The target is the UPF0301 protein AMJ62_00500 from Myxococcia.

Target sequence: MRCPFFNHTLVLLVDHGDEGSFGFVINRRTDLDMTDVFNEVGVRVRAEGAVRAPVLLGGPVAPESGWILYDAEGIPAPSSGKTITVGDRIACSASVDLLERIARGDGPDTCAMMLGYSGWGAGQLESEMRQGSWIPVDLDYHLVFDTPIEKRWEAALATLGIDPALVIDSQIGSA

Starting binder sequence: QEFFDLFVRFFLFRWRELGENYIMIAFDIKNPEARREIARRWFRLAERDFERRRRRRRGGESDEELEELFEEFRELLRQ

Predicted complex (target, then binder):
Amino acid sequence: MRCPFFNHTLVLLVDHGDEGSFGFVINRRTDLDMTDVFNEVGVRVRAEGAVRAPVLLGGPVAPESGWILYDAEGIPAPSSGKTITVGDRIACSASVDLLERIARGDGPDTCAMMLGYSGWGAGQLESEMRQGSWIPVDLDYHLVFDTPIEKRWEAALATLGIDPALVIDSQIGSA
Amino acid sequence: QEFFDLFVRFFLFRWRELGENYIMIAFDIKNPEARREIARRWFRLAERDFERRRRRRRGGESDEELEELFEEFRELLRQ
């Protein structure tokens, strides 16, 4: 059975609390590129590198809204909009100001555009973890920004020392 | 089943008490043996990380609670 590897999802958890959880899928591409994003918001591209960032499907909630997930080291906080830090170096921001900085070459060198986000209600993530639906691994900068998108799920399992073939083979029930 | 309860306790402790951040792997495998092996491997990595941190800082209530959780997990694996 090979379907689980084909459909597996990897979510960067941004916030978790008593009222629920919030995050971004980091291993699903959209059909869009940054040129499409800039055109949609009416921002003129002035730097060749501005279109390099991938445009990912962050999740099913608010799919027309955008967040920039980026390496915040050395990057001034956006002047407006919501910005959330994730660990020591990573931030996400729903700021047109930051998008405009990227377009003119003044933005972070490393970033991704996240369309939509993933959410869990109160207690929902914990319940799904108890059922074995989610396994946490430590935040890994390389996994978020450097690993090829199509390989991220496998790479995350590899940090646990799990061979993906073991997962396929072990789907045979023991009953 | 009991392994995943321990996952939740480790996750909540490390998130809330230690300020750790995570990536969540969607895992829709239902085979109990696979789930147990994955839990075992996750535990070994978490234990090594805890020991590395313990060497860098002196112990406290946080270290004590983690040691208790690791002991529970070891006992469960001996079944």

All structures and effects described here come from computational prediction rather than measurement.

## Variant 1

Consider W15R/Y22T. In the binder's first helix, W15 contacts target L13, D15 and H16, while Y22, on its strand, pairs with target L13 and touches P136. Predicted affinity rises above the starting design's, making this variant the incumbent. R15 hydrogen-bonds to the target's V14 backbone, and T22 keeps the pairing and meets target V137. Threonine's preference for strands may help, though neither substitution is tested alone.

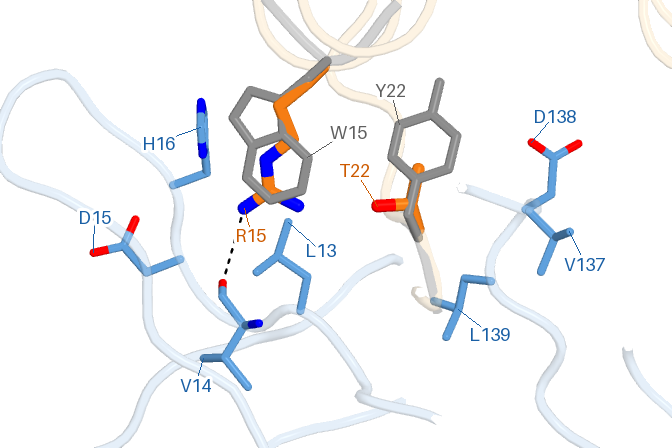
W15R and Y22T near target L13, H16 and V137, with old side chains gray, new ones orange and target residues blue. These views use one predicted model apiece and draw its polar contacts as dashes; the discussion ignores those that don't recur across predictions.

## Variant 2

In A26V/A34H, the strand residue A26 lies against target T9 and W134, whereas A34, in the second helix, has no persistent contact. Predicted binding comes out weaker than the incumbent's. V26 keeps the same partners and H34 reaches target L166, so the contacts leave the decline unexplained.

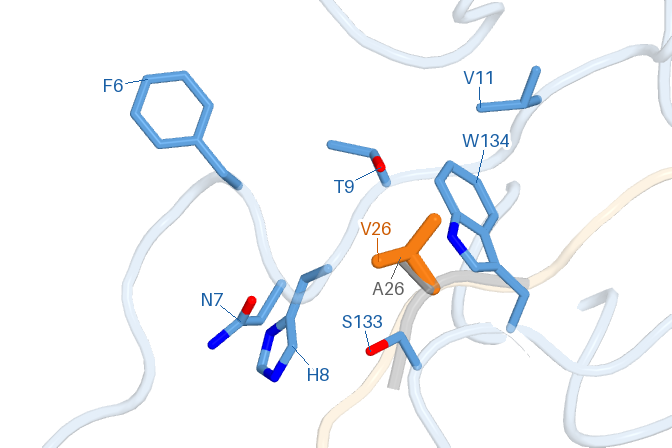
A26V beside target T9 and W134.

## Variant 3

R35Q/R53E replaces second-helix arginines that respectively hydrogen-bond to the target's Q131 backbone and form a salt bridge with its D138. This variant is expected to bind on par with the incumbent, which stays. Neither new residue holds a contact, suggesting that these polar links contribute little.

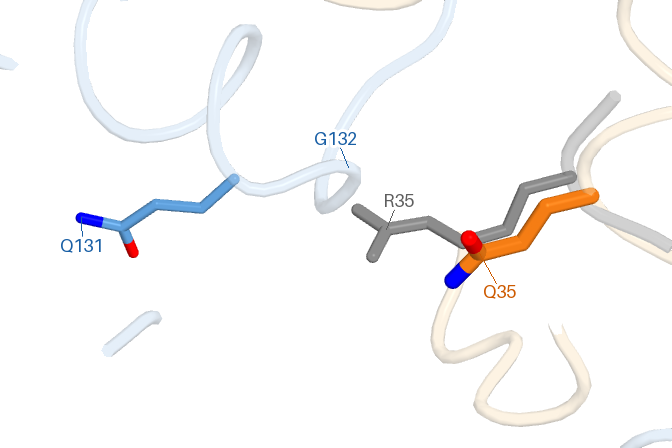
R35Q near target Q131 and G132.

## Variant 4

Consider I23V/I25E/F27V. Binder I23 and I25 face a hydrophobic target surface including L10, V137, L143 and W153, and F27, just past the strand, touches target I135 and L157. Predicted affinity is raised, and all three substitutions are kept. V23 covers less surface, E25 lies against target L10, I135, W153 and L157, and V27 meets target W134 and V167. Binder D28 and I29 gain backbone hydrogen bonds to target V167 and G132. Smaller side chains may let this loop settle, but glutamate's fit among hydrophobic neighbors is not obvious.

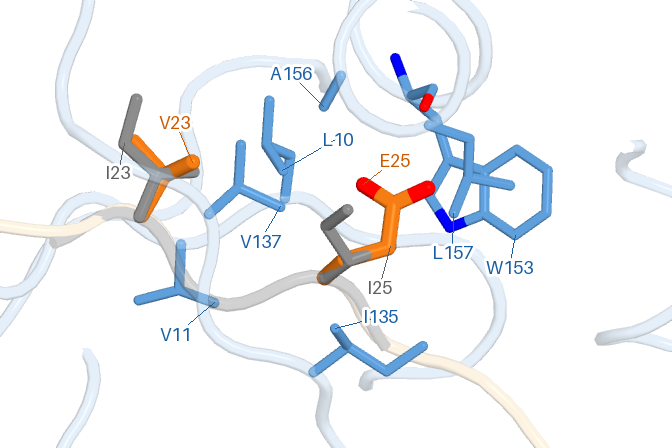
I23V and I25E among target L10, V137 and W153.

## Variant 5

L12E/E25V alters binder L12, which rests on target H16 and E126, and E25, which adjoins target I135 and W153. Modelled binding comes out weaker than the incumbent's. E12 hydrogen-bonds to target H16 but sits near the like-charged E126, a plausible source of repulsion. V25 trades side-chain contact with target I135 for V137.

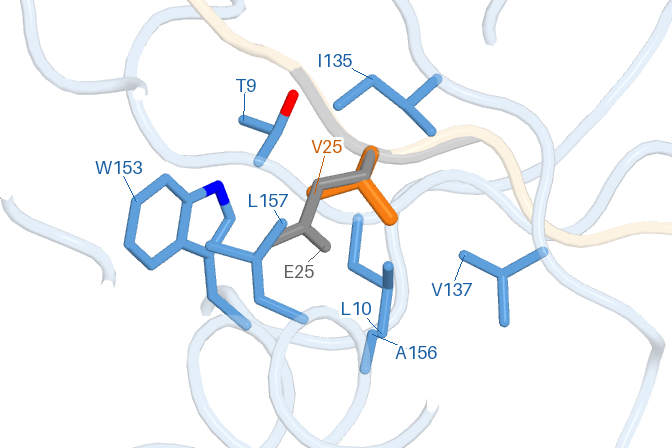
E25V among target L10, I135 and W153.

## Variant 6

V23I/E25V/W42N changes both strand residues facing target L10, along with second-helix W42, which covers target P136 and L160. It is predicted to bind more weakly than the incumbent. I23 reaches target L139 and L143, and V25 meets V137. N42 still hydrogen-bonds to the target's P136 backbone but no longer packs against that residue, so losing the aromatic ring may be costly.

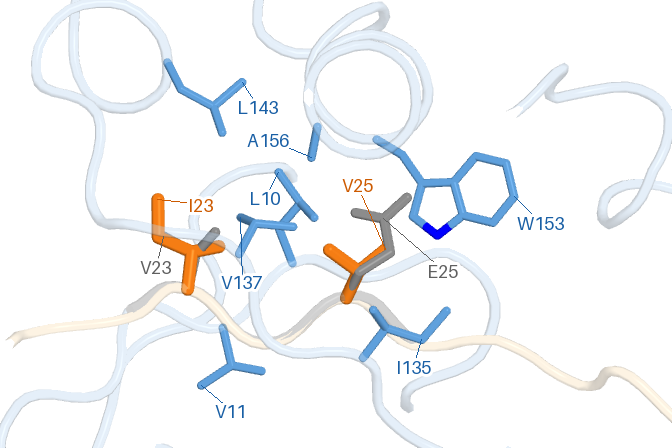
V23I and E25V near target L10, V137 and L143.

## Variant 7

Consider Q1L/V23K/E37K. Binder Q1 grazes target R130, V23 nestles among target L10, L12 and V137, and E37 touches target L166. Predicted affinity falls far below the incumbent's, and no reliable binding arrangement emerges. Burying a lysine at hydrophobic position 23 is a likely cause, although it is not isolated.

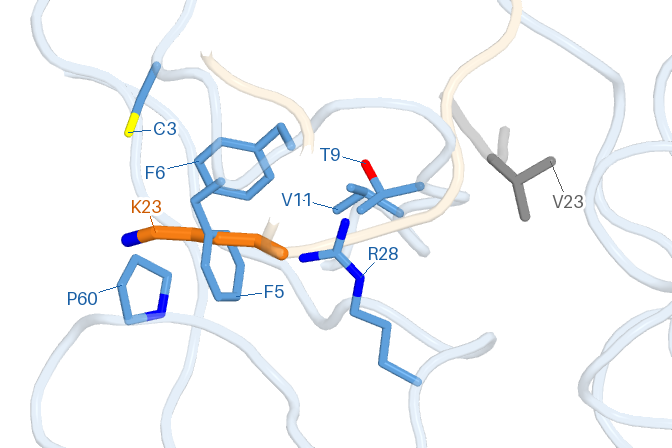
V23K laid onto the incumbent's pose, with target F5, F6, T9 and V11.

## Variant 8

N21V/K30N affects two binder loops: N21 touches target V86 and L139 and hydrogen-bonds to the G87 backbone, while K30 only brushes target S170. Predicted binding comes out far weaker than the incumbent's. N30 has no lasting contact, and V21 keeps the packing but loses the bond to target G87. Asparagine's amide may therefore anchor the entrance to the strand.

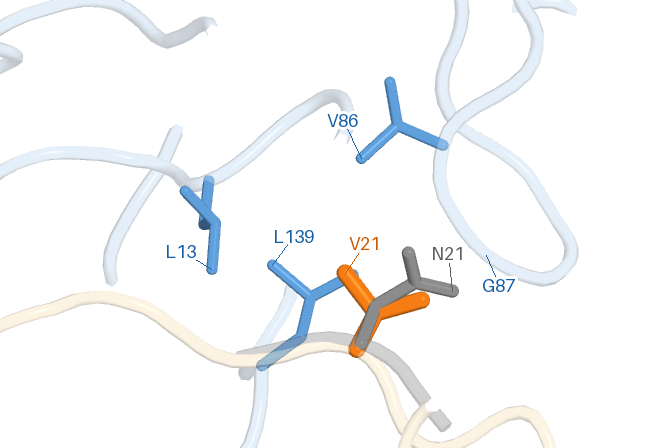
N21V beside target V86, G87 and L139.

## Variant 9

V23L/E25V changes the strand residues lying against target L10, L12, V137 and W153. It is expected to bind about as well as the incumbent, which is retained. L23 extends to target L139 and L143, while V25 takes over packing against V137. Added hydrophobicity here apparently brings no net benefit.

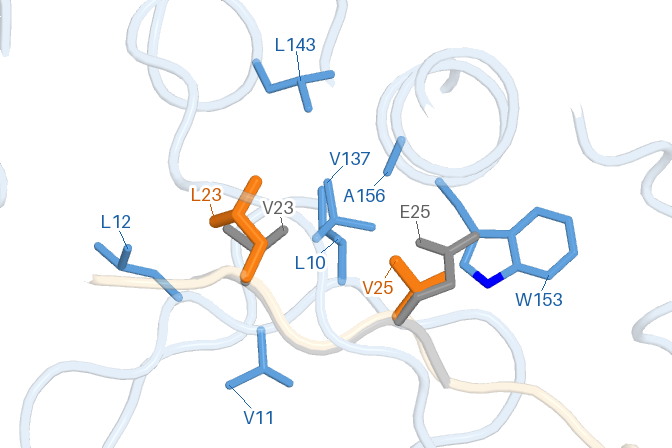
V23L and E25V near target L10, L12 and W153.

## Variant 10

Consider N21V/R41Y. Binder N21 hydrogen-bonds to the target's G87 backbone, and second-helix R41 does the same at G161 while touching target I162. Predicted affinity drops far below the incumbent's, with no dependable placement of the binder. A second steep decline involving N21V points toward the asparagine, though R41Y may contribute.

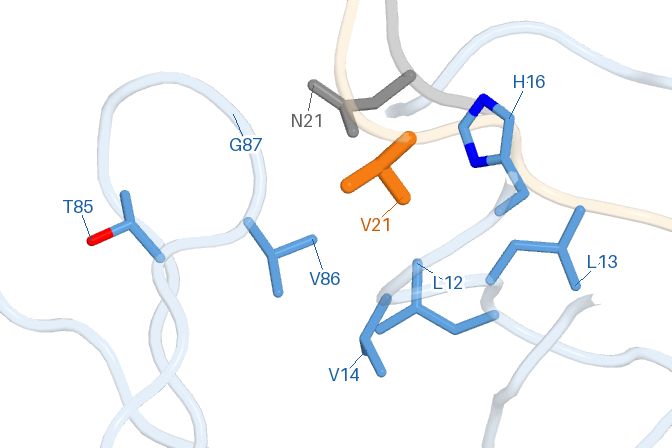
N21V near target V86 and G87.

## Variant 11

In R15F/I29L/R41Q, the arginines hydrogen-bond to the target backbone at V14 and G161, and the loop residue I29 rests on target I135 and V167. Computed binding comes out far weaker than the incumbent's. F15 and Q41 still pack against the target but lose those hydrogen bonds, and L29 leaves both hydrophobic partners for target G132. The losses plausibly add up.

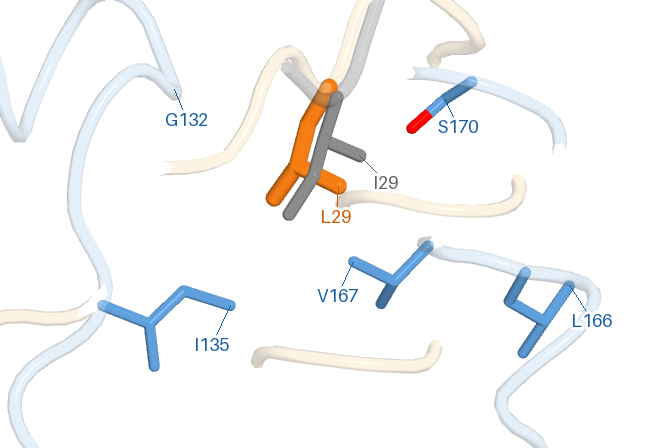
I29L near target G132, I135 and V167.

## Variant 12

Q1R/I38V changes Q1, at the fringe of target R130, and second-helix I38, which contacts target I162, L166 and V167. It is predicted to bind more strongly than the incumbent, and replaces it. R1 makes no stable contact, while V38 sits against target I135 and I162, and binder F11 gains target P136. The shorter side chain may seat the helix better, though an effect of Q1R cannot be excluded.

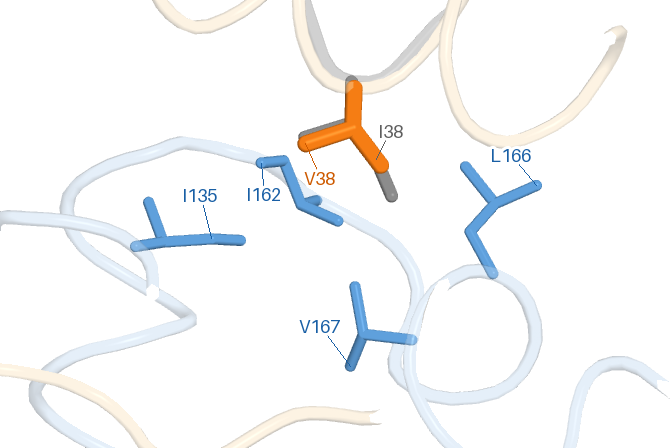
I38V among target I135, I162, L166 and V167.

## Variant 13

Consider V23L/V27I. Binder V23 contacts target L10, L12 and V137, and V27 fits against target S133, W134, I135 and V167. Predicted affinity falls far below the incumbent's, and the complex cannot be modelled with confidence. Since L23 is tolerated alongside V25 in variant 9, crowding at position 27 is a reasonable but unproven explanation.

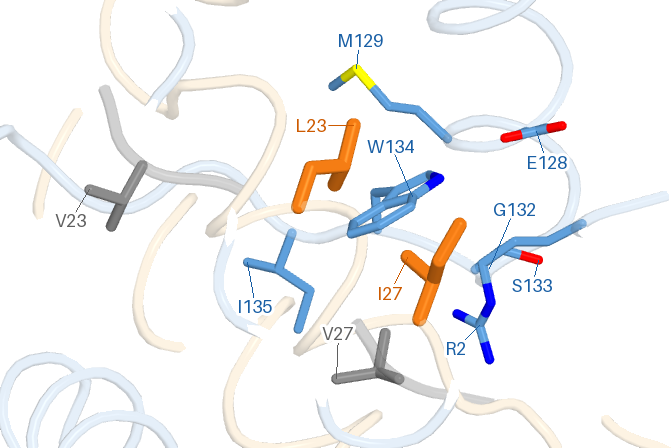
V23L and V27I laid onto the incumbent's pose, with target S133, W134 and I135.

## Variant 14

V23L/E25V/R41Y changes the strand pair facing target L10, together with R41, which hydrogen-bonds to target G161. Predicted binding comes out weaker than the incumbent's. L23 and V25 pack much as in variant 9, while Y41 loses the hydrogen bond and shifts to target T159 and L160. V23L/E25V is neutral on the earlier incumbent, which suggests R41Y is responsible.

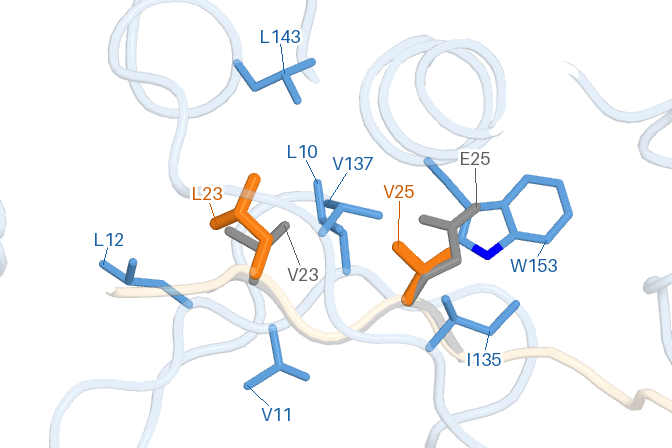
V23L and E25V near target L10, V137 and W153.

## Variant 15

E2R/E37L replaces binder E2, which skims target R130, and E37, which rests on target L166. It is expected to bind far more weakly than the incumbent. The new arginine holds no contact, L37 only grazes target L166, and binder F4 loses target R130 and G132. Added positive charge near target R130 might displace the first helix, but the contacts scarcely explain so large a drop.

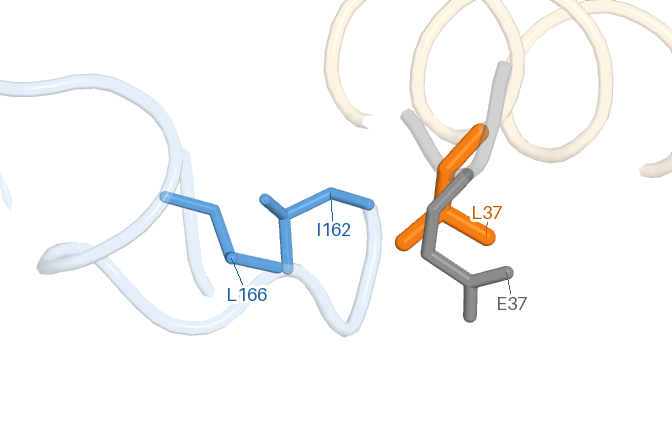
E37L near target I162 and L166.

## The resulting design

Variant 12 is the best overall. It carries Q1R/W15R/Y22T/I23V/I25E/F27V/I38V and is predicted to bind far more strongly than the starting design, through a confidently modelled interface.

Final binder sequence: REFFDLFVRFFLFRRRELGENTVMEAVDIKNPEARREVARRWFRLAERDFERRRRRRRGGESDEELEELFEEFRELLRQ

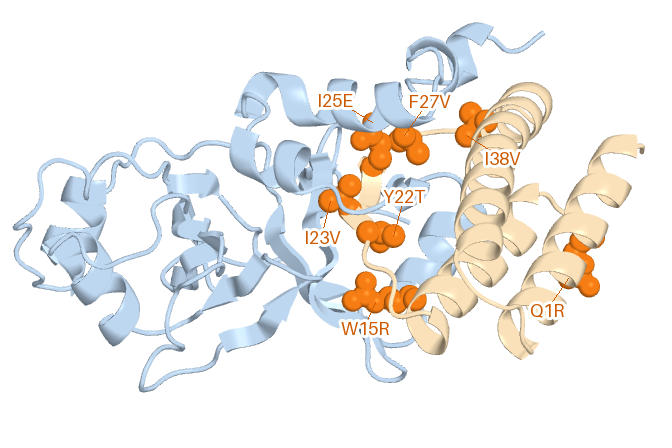
The final complex, with the target pale blue, the binder pale orange and side chains differing from the start as orange spheres.

The predictions favor a binder strand, residues 22 to 26, whose backbone pairs with target T9 to L13 on one side and I135 to V137 on the other. Compact side chains suit this strand and its surroundings: threonine at 22 and valine at 23, 27 and 38. Binder M24 and, from the first helix, V8 and F11 supply hydrophobic packing around target M129, while I29 covers target I135 and V167, and W42 covers P136 and L160. Glutamate is accepted at 25, where no valine-bearing variant improves on it.

At the edges, the predictions favor side chains that hydrogen-bond to the target backbone, namely binder R15, N21 and R41, whereas R35 and R53 appear dispensable. Although every substitution is tested in combination, the results argue against valine at 21, lysine at 23, more bulk at 27, an acid facing target E126 and added positive charge near target R130.